# Designing a minibinder for a Mucilaginibacter DNA-binding protein

The target is a DNA-binding protein from Mucilaginibacter.

Target sequence: MENLLSAHQLRTIVRQAAELGAIIALIRTGKLPPYLKKREAYRRYGRRYIEQLLASGELSIRSDGNNSAAWRIDRIEIEAIVRGLEIWRQL

Starting binder sequence: EERRRQILQAFIAFLIKVFEAKYVEWFENSDDDGDDDDEEDLISRFIELFYPELEEMFLEFWEVIERFL

Predicted starting complex, target first:
């Protein structure tokens, strides 16, 4: 019977899970903010890509507080999307 | 088919939890704390230290799981 995943695909998945686990740990230990501000998200991932994800509904925006410039993107959510992992909602 | 996807998602969630725990353990036991490093540098250091040995173990674990799919 053929494998569900190739060895290369599986190694990629394990590597991406490891990197996301590290990000979660950095957030948990206070080394990374859990949210990205608008400008940082655009700089890090590209404005067009972020806007595409928002338009498709794959990426959520959070507003925290009364500051409209405090538009925020969940760091784990965007990292999970970029890495092709669909399990971030279970964390 | 749906069952296989769900099992893969659970495996990935498990991997993420395991790696998170290893990083927290590493950080708590490390004298070189990486306090002001960029997160990419911190991630790279963690991966360099732990990923090779854990990768092989998880690949073997997935092969066992796959037999029951």
């Amino acid at each position: 019977m053929e494998n569900l995943l190739s060895a290369h695909q599986l190694r990629t998945i394990v590597r991406q899970a490891a990197e996301l686990g590290a990000i979660i740990a950095l957030i948990r230990t206070g080394k990374l903010p859990p949210y990205l501000k608008k400008r940082e998200a655009y700089r890090r991932y590209g404005r067009r890509y972020i806007e595409q994800l928002l338009a498709s509904g794959e990426l959520s925006i959070r507003s925290d507080g009364n500051n409209s410039a405090a538009w925020r993107i969940d760091r784990i959510e965007i990292e999970a999307i970029v890495r092709g992992l669909e399990i971030w909602r279970q964390l | 088919e749906e069952r296989r996807r769900q099992i893969l998602q659970a495996f990935i969630a498990f991997l993420i939890k395991v790696f998170e725990a290893k990083y927290v353990e590493w950080f708590e036991n490390s004298d070189d704390d990486g306090d002001d490093d960029d997160e990419e540098d911190l991630i790279s250091r963690f991966i360099e230290l732990f990923y090779p040995e854990l990768e092989e173990m998880f690949l073997e674990f997935w092969e066992v799981i796959e037999r029951f799919l």

Every effect here comes from comparing predicted complexes, so structures and outcomes alike are computed rather than measured.

## The binder's second and third helices

Q: Is changing the starting binder's Asp35 to Gln and Tyr51 to Val deleterious to binding?

A: No; it is predicted to be advantageous. In helix 2, Tyr51 lies against target Val14, Arg15 and Ala18 and hydrogen-bonds to the target backbone at Arg11 and Arg15. Valine only grazes this patch, while binder Phe46 gains contact with target Ala18. Loop position 35 skims target Lys31 before and after. A smaller side chain may let helix 2 settle better, though neither mutation is tested alone. This mutant becomes the running best.

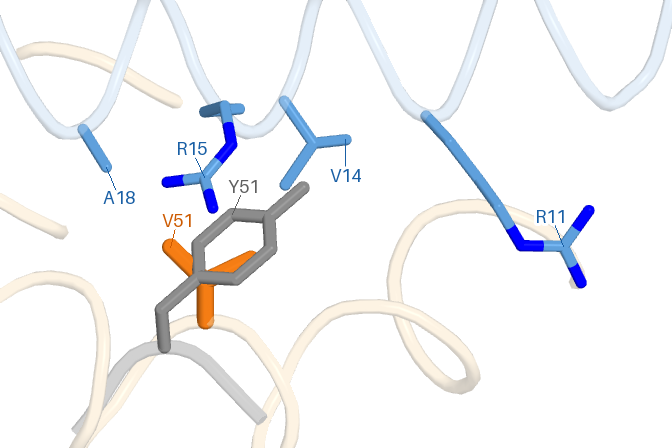
Binder Tyr51 to Val, with the old side chain gray, the new one orange, and target Arg11, Val14, Arg15 and Ala18 blue. Throughout, dashed lines are the polar contacts of just the one model drawn; only those that persist from model to model count as bonds in the text.

Q: Does Glu55 to Gly affect how the binder binds the target?

A: It doesn't appear to in the prediction. In helix 3, Glu55 rests against target Arg11 and forms a salt bridge with it, whereas glycine merely brushes target Val14. Binder Val51 gains firmer contact with target Arg15. The salt bridge seems dispensable here, but with no gain, the running best keeps Glu55.

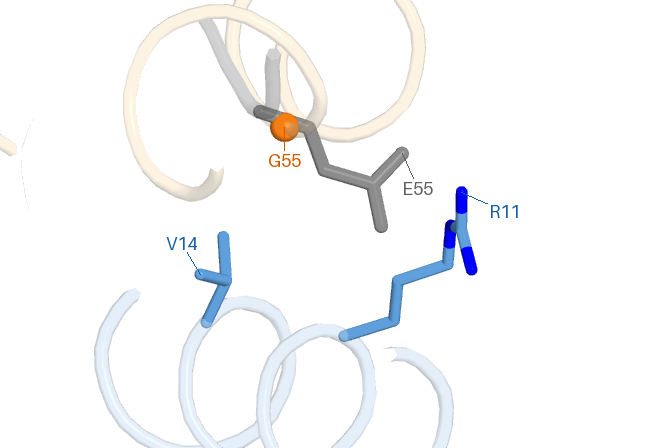
Binder Glu55 to Gly, beside target Arg11 and Val14.

Q: Does changing binder Glu66 to Asn and Leu69 to Phe raise binding?

A: It doesn't; it lowers predicted binding. Near the end of helix 3, Glu66 contacts target Asn3 and hydrogen-bonds to the backbone of target Leu4. The shorter asparagine hardly reaches either, and Phe69 gives up leucine's faint contact with target Leu4. The pair may loosen the hold on the target's N-terminus, and it is not kept.

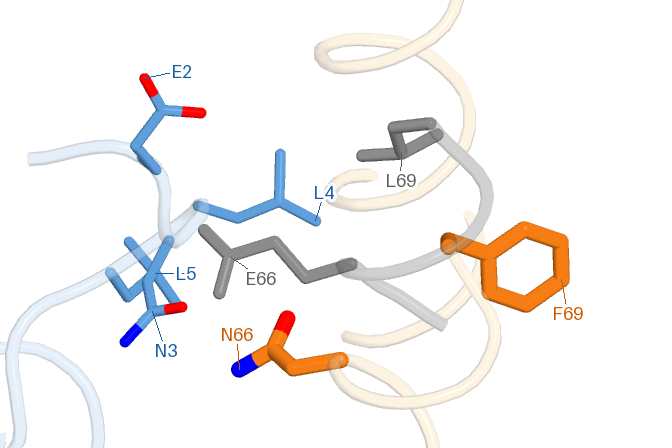
Binder Glu66 to Asn and Leu69 to Phe, with target Glu2, Asn3, Leu4 and Leu5.

## Along the target helix from Arg11 to Arg28

Q: What outcome do you predict for complex formation when binder Tyr23 goes to Arg and Arg67 to Thr?

A: Complex formation is predicted to be strongly disfavoured. In helix 1, Tyr23 covers target Ala22, Ala25 and Leu26, while binder Arg67 only grazes target Met1. The mutant cannot be placed reliably, so its contacts are unknown. Charged arginine is plausibly a poor substitute for a ring on this nonpolar patch, although Thr67 may contribute. Both mutations are dropped.

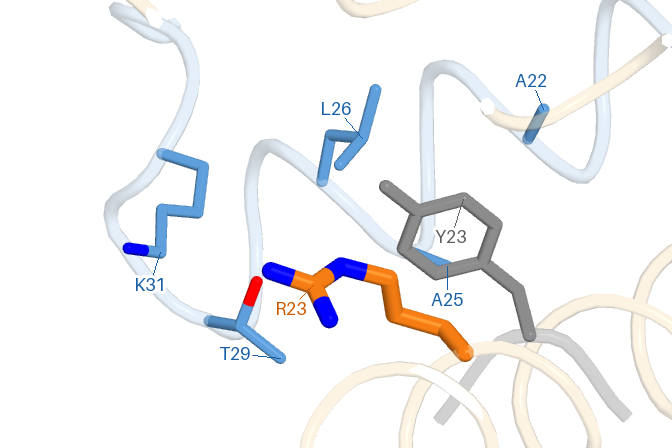
Binder Tyr23 to Arg, near target Ala22, Ala25 and Leu26.

Q: Briefly: binder Val51 to Tyr with Glu66 to Val, and binding?

A: The pair greatly impairs predicted binding. Tyrosine regains its hydrogen bond to the backbone of target Arg11, but binder Phe46 loses target Ala18. Val66 touches target Leu4, yet its side chain cannot form glutamate's hydrogen bond. This fits a preference for valine at 51, glutamate at 66, or both. The running best stands.

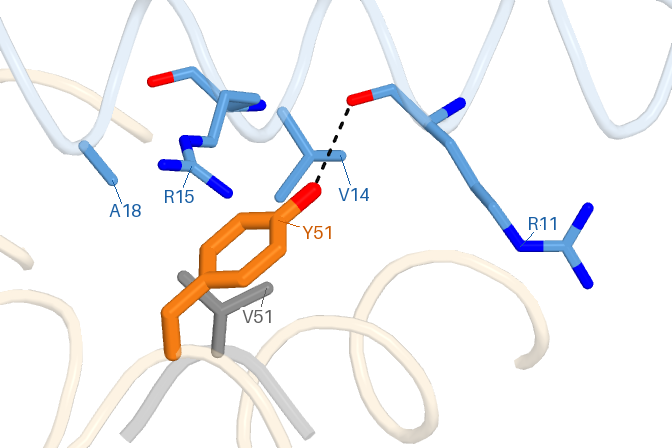
Binder Val51 to Tyr, with target Arg11, Val14, Arg15 and Ala18.

Q: Are binder Ile16 to Ala and Glu20 to Lys together deleterious to binding?

A: Yes, they are predicted to be severely deleterious. In helix 1, Ile16 nestles among target Ala17, Leu20 and Ile87. Binder Glu20 lies across target Gly21, Ile24 and Ala25 and forms a salt bridge with target Arg28. No dependable complex emerges for the mutant. Alanine probably leaves a hydrophobic gap, and lysine would bring like charges together, so either could be responsible. Neither is kept.

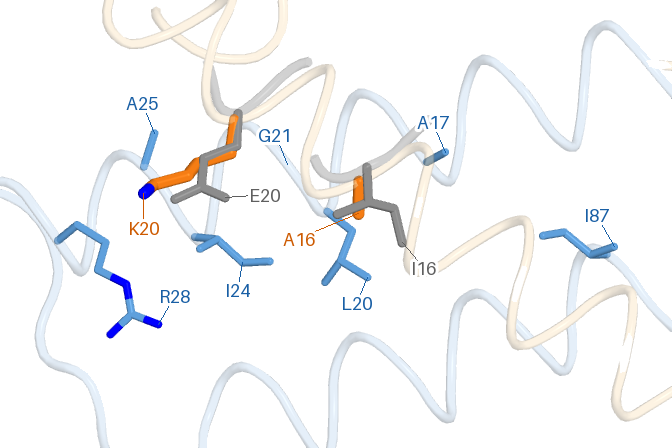
Binder Ile16 to Ala and Glu20 to Lys, among target Ala17, Leu20, Ile24, Arg28 and Ile87.

## Helix 1 and its neighbours

Q: Can you tell whether Phe11 to Trp with Glu39 to Ala affects how the binder binds?

A: It seems to: predicted binding improves. Phe11 has no consistent target contact, whereas the larger tryptophan reaches from helix 1 to target Leu10 and Val14. In helix 2, position 39 touches target Leu32 as either residue, and nearby binder Leu42 gains target Lys31. Extra hydrophobic burial is a likely reason, but the mutations are not separated. Both join the running best.

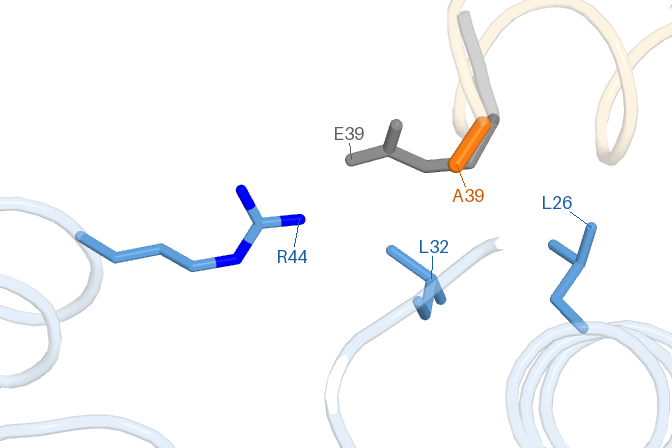
Binder Glu39 to Ala, near target Leu26, Leu32 and Arg44.

Q: Would you say that binder Glu20 to Val with Leu42 to Phe raises binding?

A: It doesn't; it sharply lowers predicted binding. Beforehand, Glu20 pairs with target Arg28 and binder Leu42 leans on target Lys31. Afterwards, the binder's placement is too uncertain to read. Valine cannot make the salt bridge, and phenylalanine may be too bulky for its site. The pair is discarded.

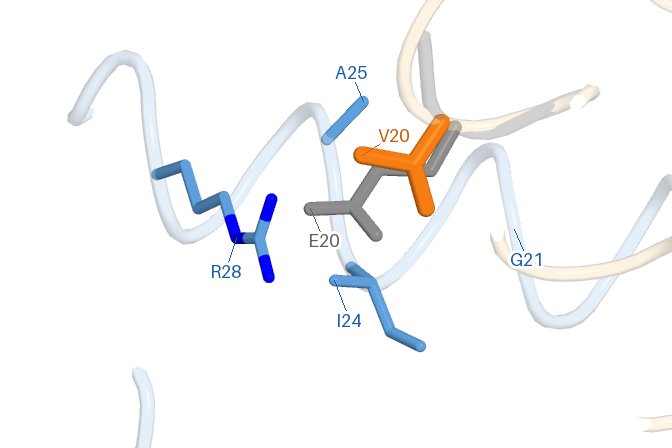
Binder Glu20 to Val, with target Gly21, Ile24, Ala25 and Arg28.

Q: How should complex formation respond to binder Leu15 to Ile and Glu20 to Gln?

A: It is predicted to be disfavoured. Ile15 keeps leucine's contacts with target Val14 and Ala17. Binder Gln20 still covers target Gly21, Ile24 and Ala25 but lacks the salt bridge to target Arg28, and binder Ile16 loses target Ile87. Since glutamine is close to glutamate in shape, the charge may matter, though isoleucine's branching could also disturb the fit. The running best is unchanged.

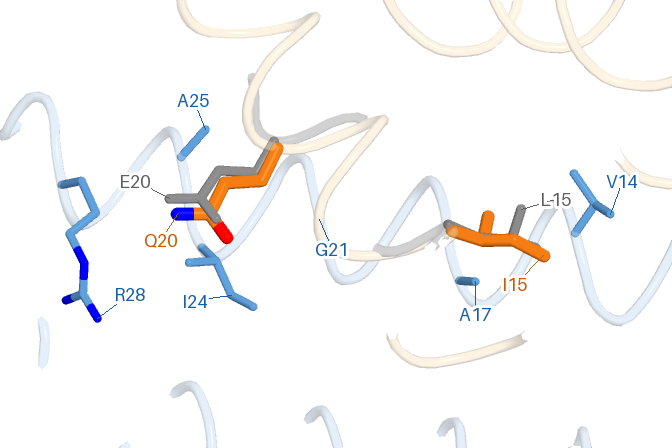
Binder Leu15 to Ile and Glu20 to Gln, with target Val14, Ala17, Gly21, Ile24, Ala25 and Arg28.

Q: In brief, what do binder Trp11 to Leu and Asp37 to Trp do to binding?

A: They impair modelled binding severely. Leu11 loses tryptophan's contacts with target Leu10 and Val14. In the binder's loop, Asp37 has a backbone hydrogen bond with target Lys31, while Trp37 makes no lasting contact. Leucine, like phenylalanine, seems to lack the reach needed at 11, but the loop change may be costly too. Neither is carried forward.

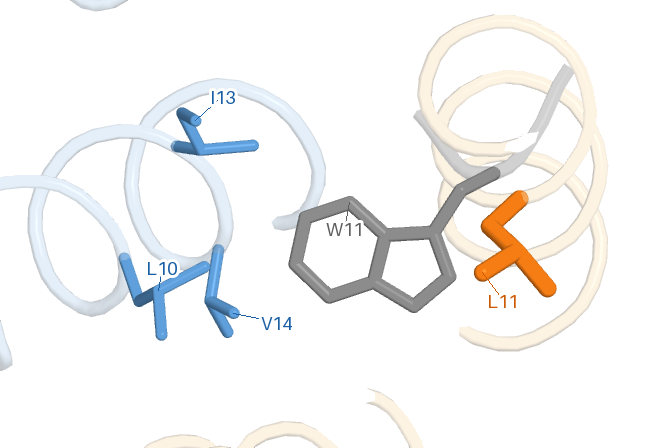
Binder Trp11 to Leu, beside target Leu10, Ile13 and Val14.

## Around target Leu10, Val14 and Ala18

Q: Is binder Glu55 to Leu deleterious to binding of the target?

A: Yes, it is predicted to be highly deleterious. Leucine touches target Arg11 and Val14, but the salt bridges from binder Glu55 and Glu56 to that arginine disappear. Binder Leu15 also loses target Val14, and binder Ile16 loses target Ile87. Glycine is tolerated here in an earlier design, so lost charge alone is an unlikely explanation. Leucine's bulk may instead disrupt neighbouring contacts. Glu55 stays.

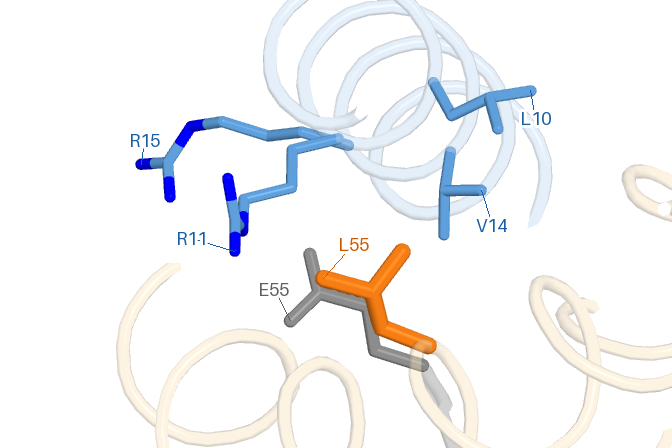
Binder Glu55 to Leu, with target Leu10, Arg11, Val14 and Arg15.

Q: Do Ile16 to Leu and Val51 to Gln affect how the binder binds the target?

A: They seem to: predicted binding weakens greatly. Ile16 fits against target Ala17, Leu20 and Ile87, and binder Val51 sits lightly by target Val14, Arg15 and Ala18. The mutant yields no trustworthy arrangement to compare. Position 16 may need isoleucine's particular shape, or position 51 may disfavour a longer, polar side chain. The running best stands.

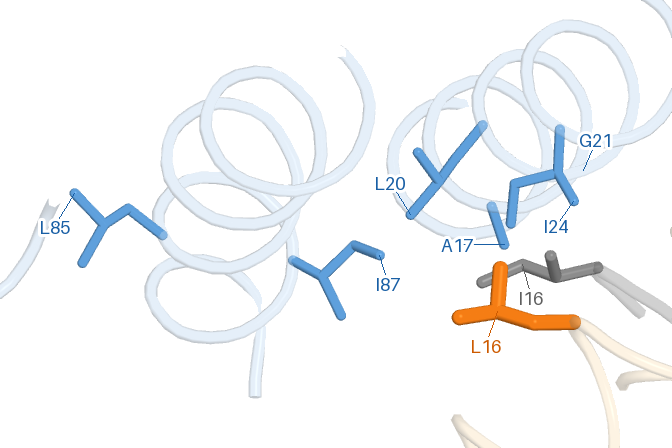
Binder Ile16 to Leu, among target Ala17, Leu20, Leu85 and Ile87.

Q: Does changing binder Leu59 to Gln and Trp62 to Tyr raise binding?

A: It doesn't; computed binding falls. Both original helix 3 residues contact target Leu10, and Leu59 also meets target Arg11. Polar Gln59 makes no stable contact, while Tyr62 shifts to target Leu5. Uncovering the hydrophobic surface of target Leu10 probably contributes, and the pair is set aside.

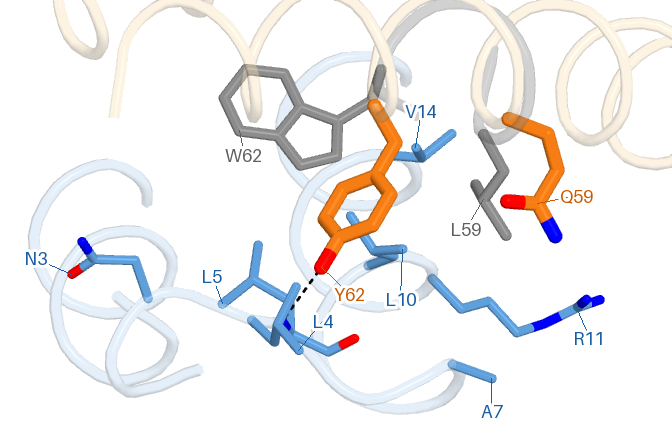
Binder Leu59 to Gln and Trp62 to Tyr, near target Leu5, Leu10 and Arg11.

Q: What is your prediction for complex formation after binder Phe19 to Met?

A: Complex formation is predicted to be strongly disfavoured. Phe19 presses from helix 1 onto target Val14 and Ala18, and with methionine the binder has no reliable position on the target. This mutation comes alone, so the effect belongs to it. A broad, rigid ring seems to fill the space over the small alanine better than a flexible chain does. Phe19 is retained.

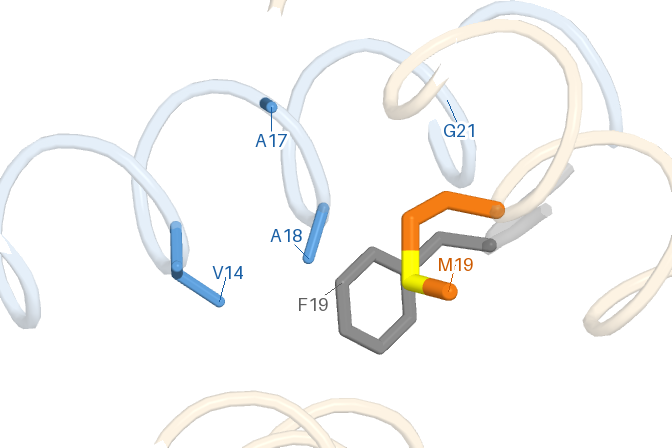
Binder Phe19 to Met, with target Val14, Ala17, Ala18 and Gly21.

Q: Briefly: binder Glu20 to Val plus Leu59 to Trp, and binding?

A: They greatly impair predicted binding. Val20 touches target Gly21, Ile24 and Arg28 but offers the arginine no opposite charge. Binder Trp59 keeps target Leu10 and trades target Arg11 for Ala7. Binder Leu8, Leu15 and Ile16 also lose contacts, suggesting a wider shift that new contacts elsewhere do not repay. Either mutation could cause this, and both are dropped.

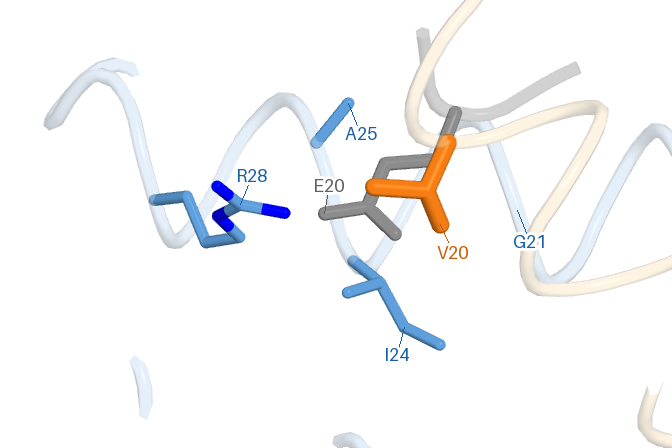
Binder Glu20 to Val, beside target Gly21, Ile24, Ala25 and Arg28.

## The ends of helix 1 and the face of helix 2

Q: Is binder Glu1 to Ser deleterious to binding of the target?

A: No; it is predicted to be advantageous. This position is the binder's N-terminus, where neither glutamate nor serine touches the target consistently, so the contacts do not explain the gain. Ser1 joins the running best.

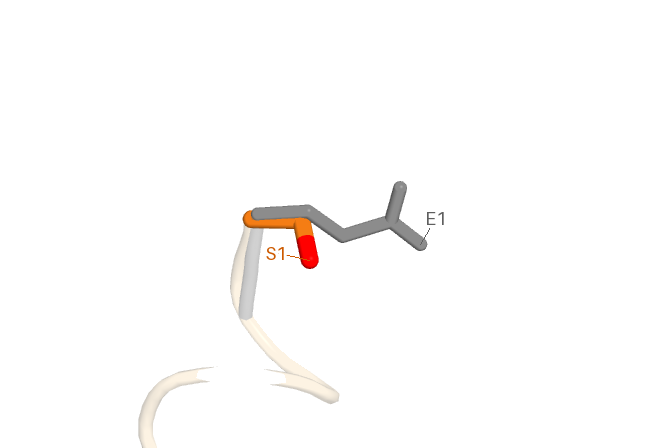
Binder Glu1 to Ser, with no target residue close enough to be drawn.

Q: Can you tell whether Val24 to Arg affects how the binder binds the target?

A: It doesn't appear to; predicted binding is about the same. Both side chains only skim target Ala25 and Arg28, and the contacts gained and lost elsewhere bring no net benefit. This helix 1 position is probably peripheral enough to accommodate a long, charged residue. The running best keeps valine.

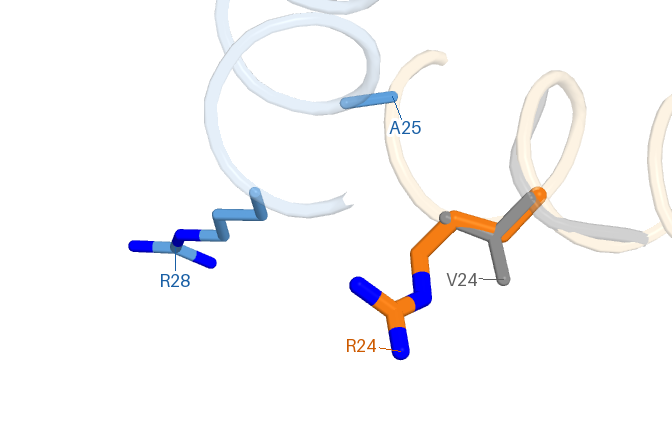
Binder Val24 to Arg, near target Ala25 and Arg28.

Q: Would you say that binder Ile43 to Asn with Glu66 to Asn raises binding?

A: It doesn't; it lowers predicted binding drastically. In helix 2, Ile43 is cradled by target Glu19, Ala22, Ile23 and Leu26, while binder Glu66 rests on target Leu4. The mutant's bound structure is too uncertain to interpret. A polar amide probably suits the largely hydrophobic site at 43 poorly, but Asn66 also appears in an earlier unfavourable pair and may share the cost. Neither is kept.

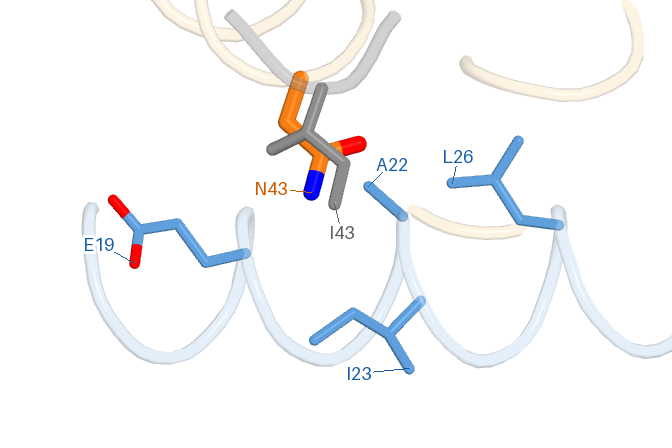
Binder Ile43 to Asn, among target Glu19, Ala22, Ile23 and Leu26.

## The whole interface

The overall best design carries Glu1 to Ser, Phe11 to Trp, Asp35 to Gln, Glu39 to Ala and Tyr51 to Val. It is predicted to bind far better than the starting design, and its interface is modelled with confidence.

Final binder sequence: SERRRQILQAWIAFLIKVFEAKYVEWFENSDDDGQDDDAEDLISRFIELFVPELEEMFLEFWEVIERFL

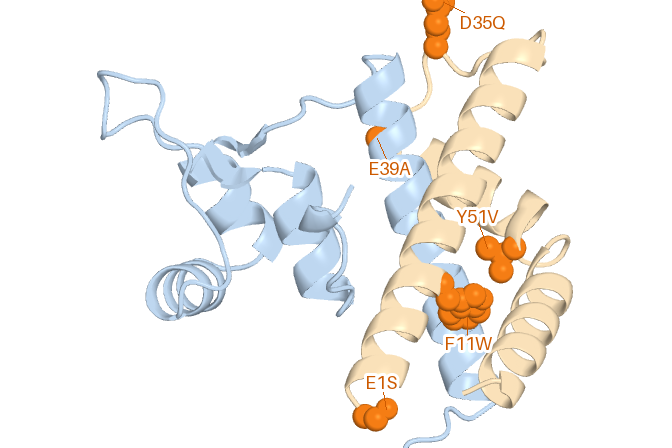
The final complex, with the target pale blue, the binder pale orange and the side chains that differ from the start as orange spheres.

The predictions favour a binder that covers the target helix from Leu10 to Leu26 with closely fitting hydrophobic side chains. The clearest case is the aromatic ring of binder Phe19, over target Val14 and Ala18. Paired mutations suggest, less directly, that the binder also benefits from large aromatics at 11, 23 and 62, isoleucine at 16 and 43, leucine at 59 and a compact valine at 51.

Around this core, the predictions favour acidic residues facing the target's arginines. Binder Glu20 pairs with target Arg28, and every mutant replacing it fares worse, though each carries another mutation. The same caveat applies to keeping binder Glu66 beside target Leu4. Binder Glu55 pairs with target Arg11, but glycine's neutral result suggests that this bridge is optional.

The changes to avoid are methionine at 19, leucine at 55 and, more tentatively, polar replacements in the hydrophobic core, loss of the negative charge at 20 and longer side chains at 51. More contact at a single position does not guarantee better predicted binding: the favoured designs carry a lightly touching Val51 in place of a hydrogen-bonded tyrosine.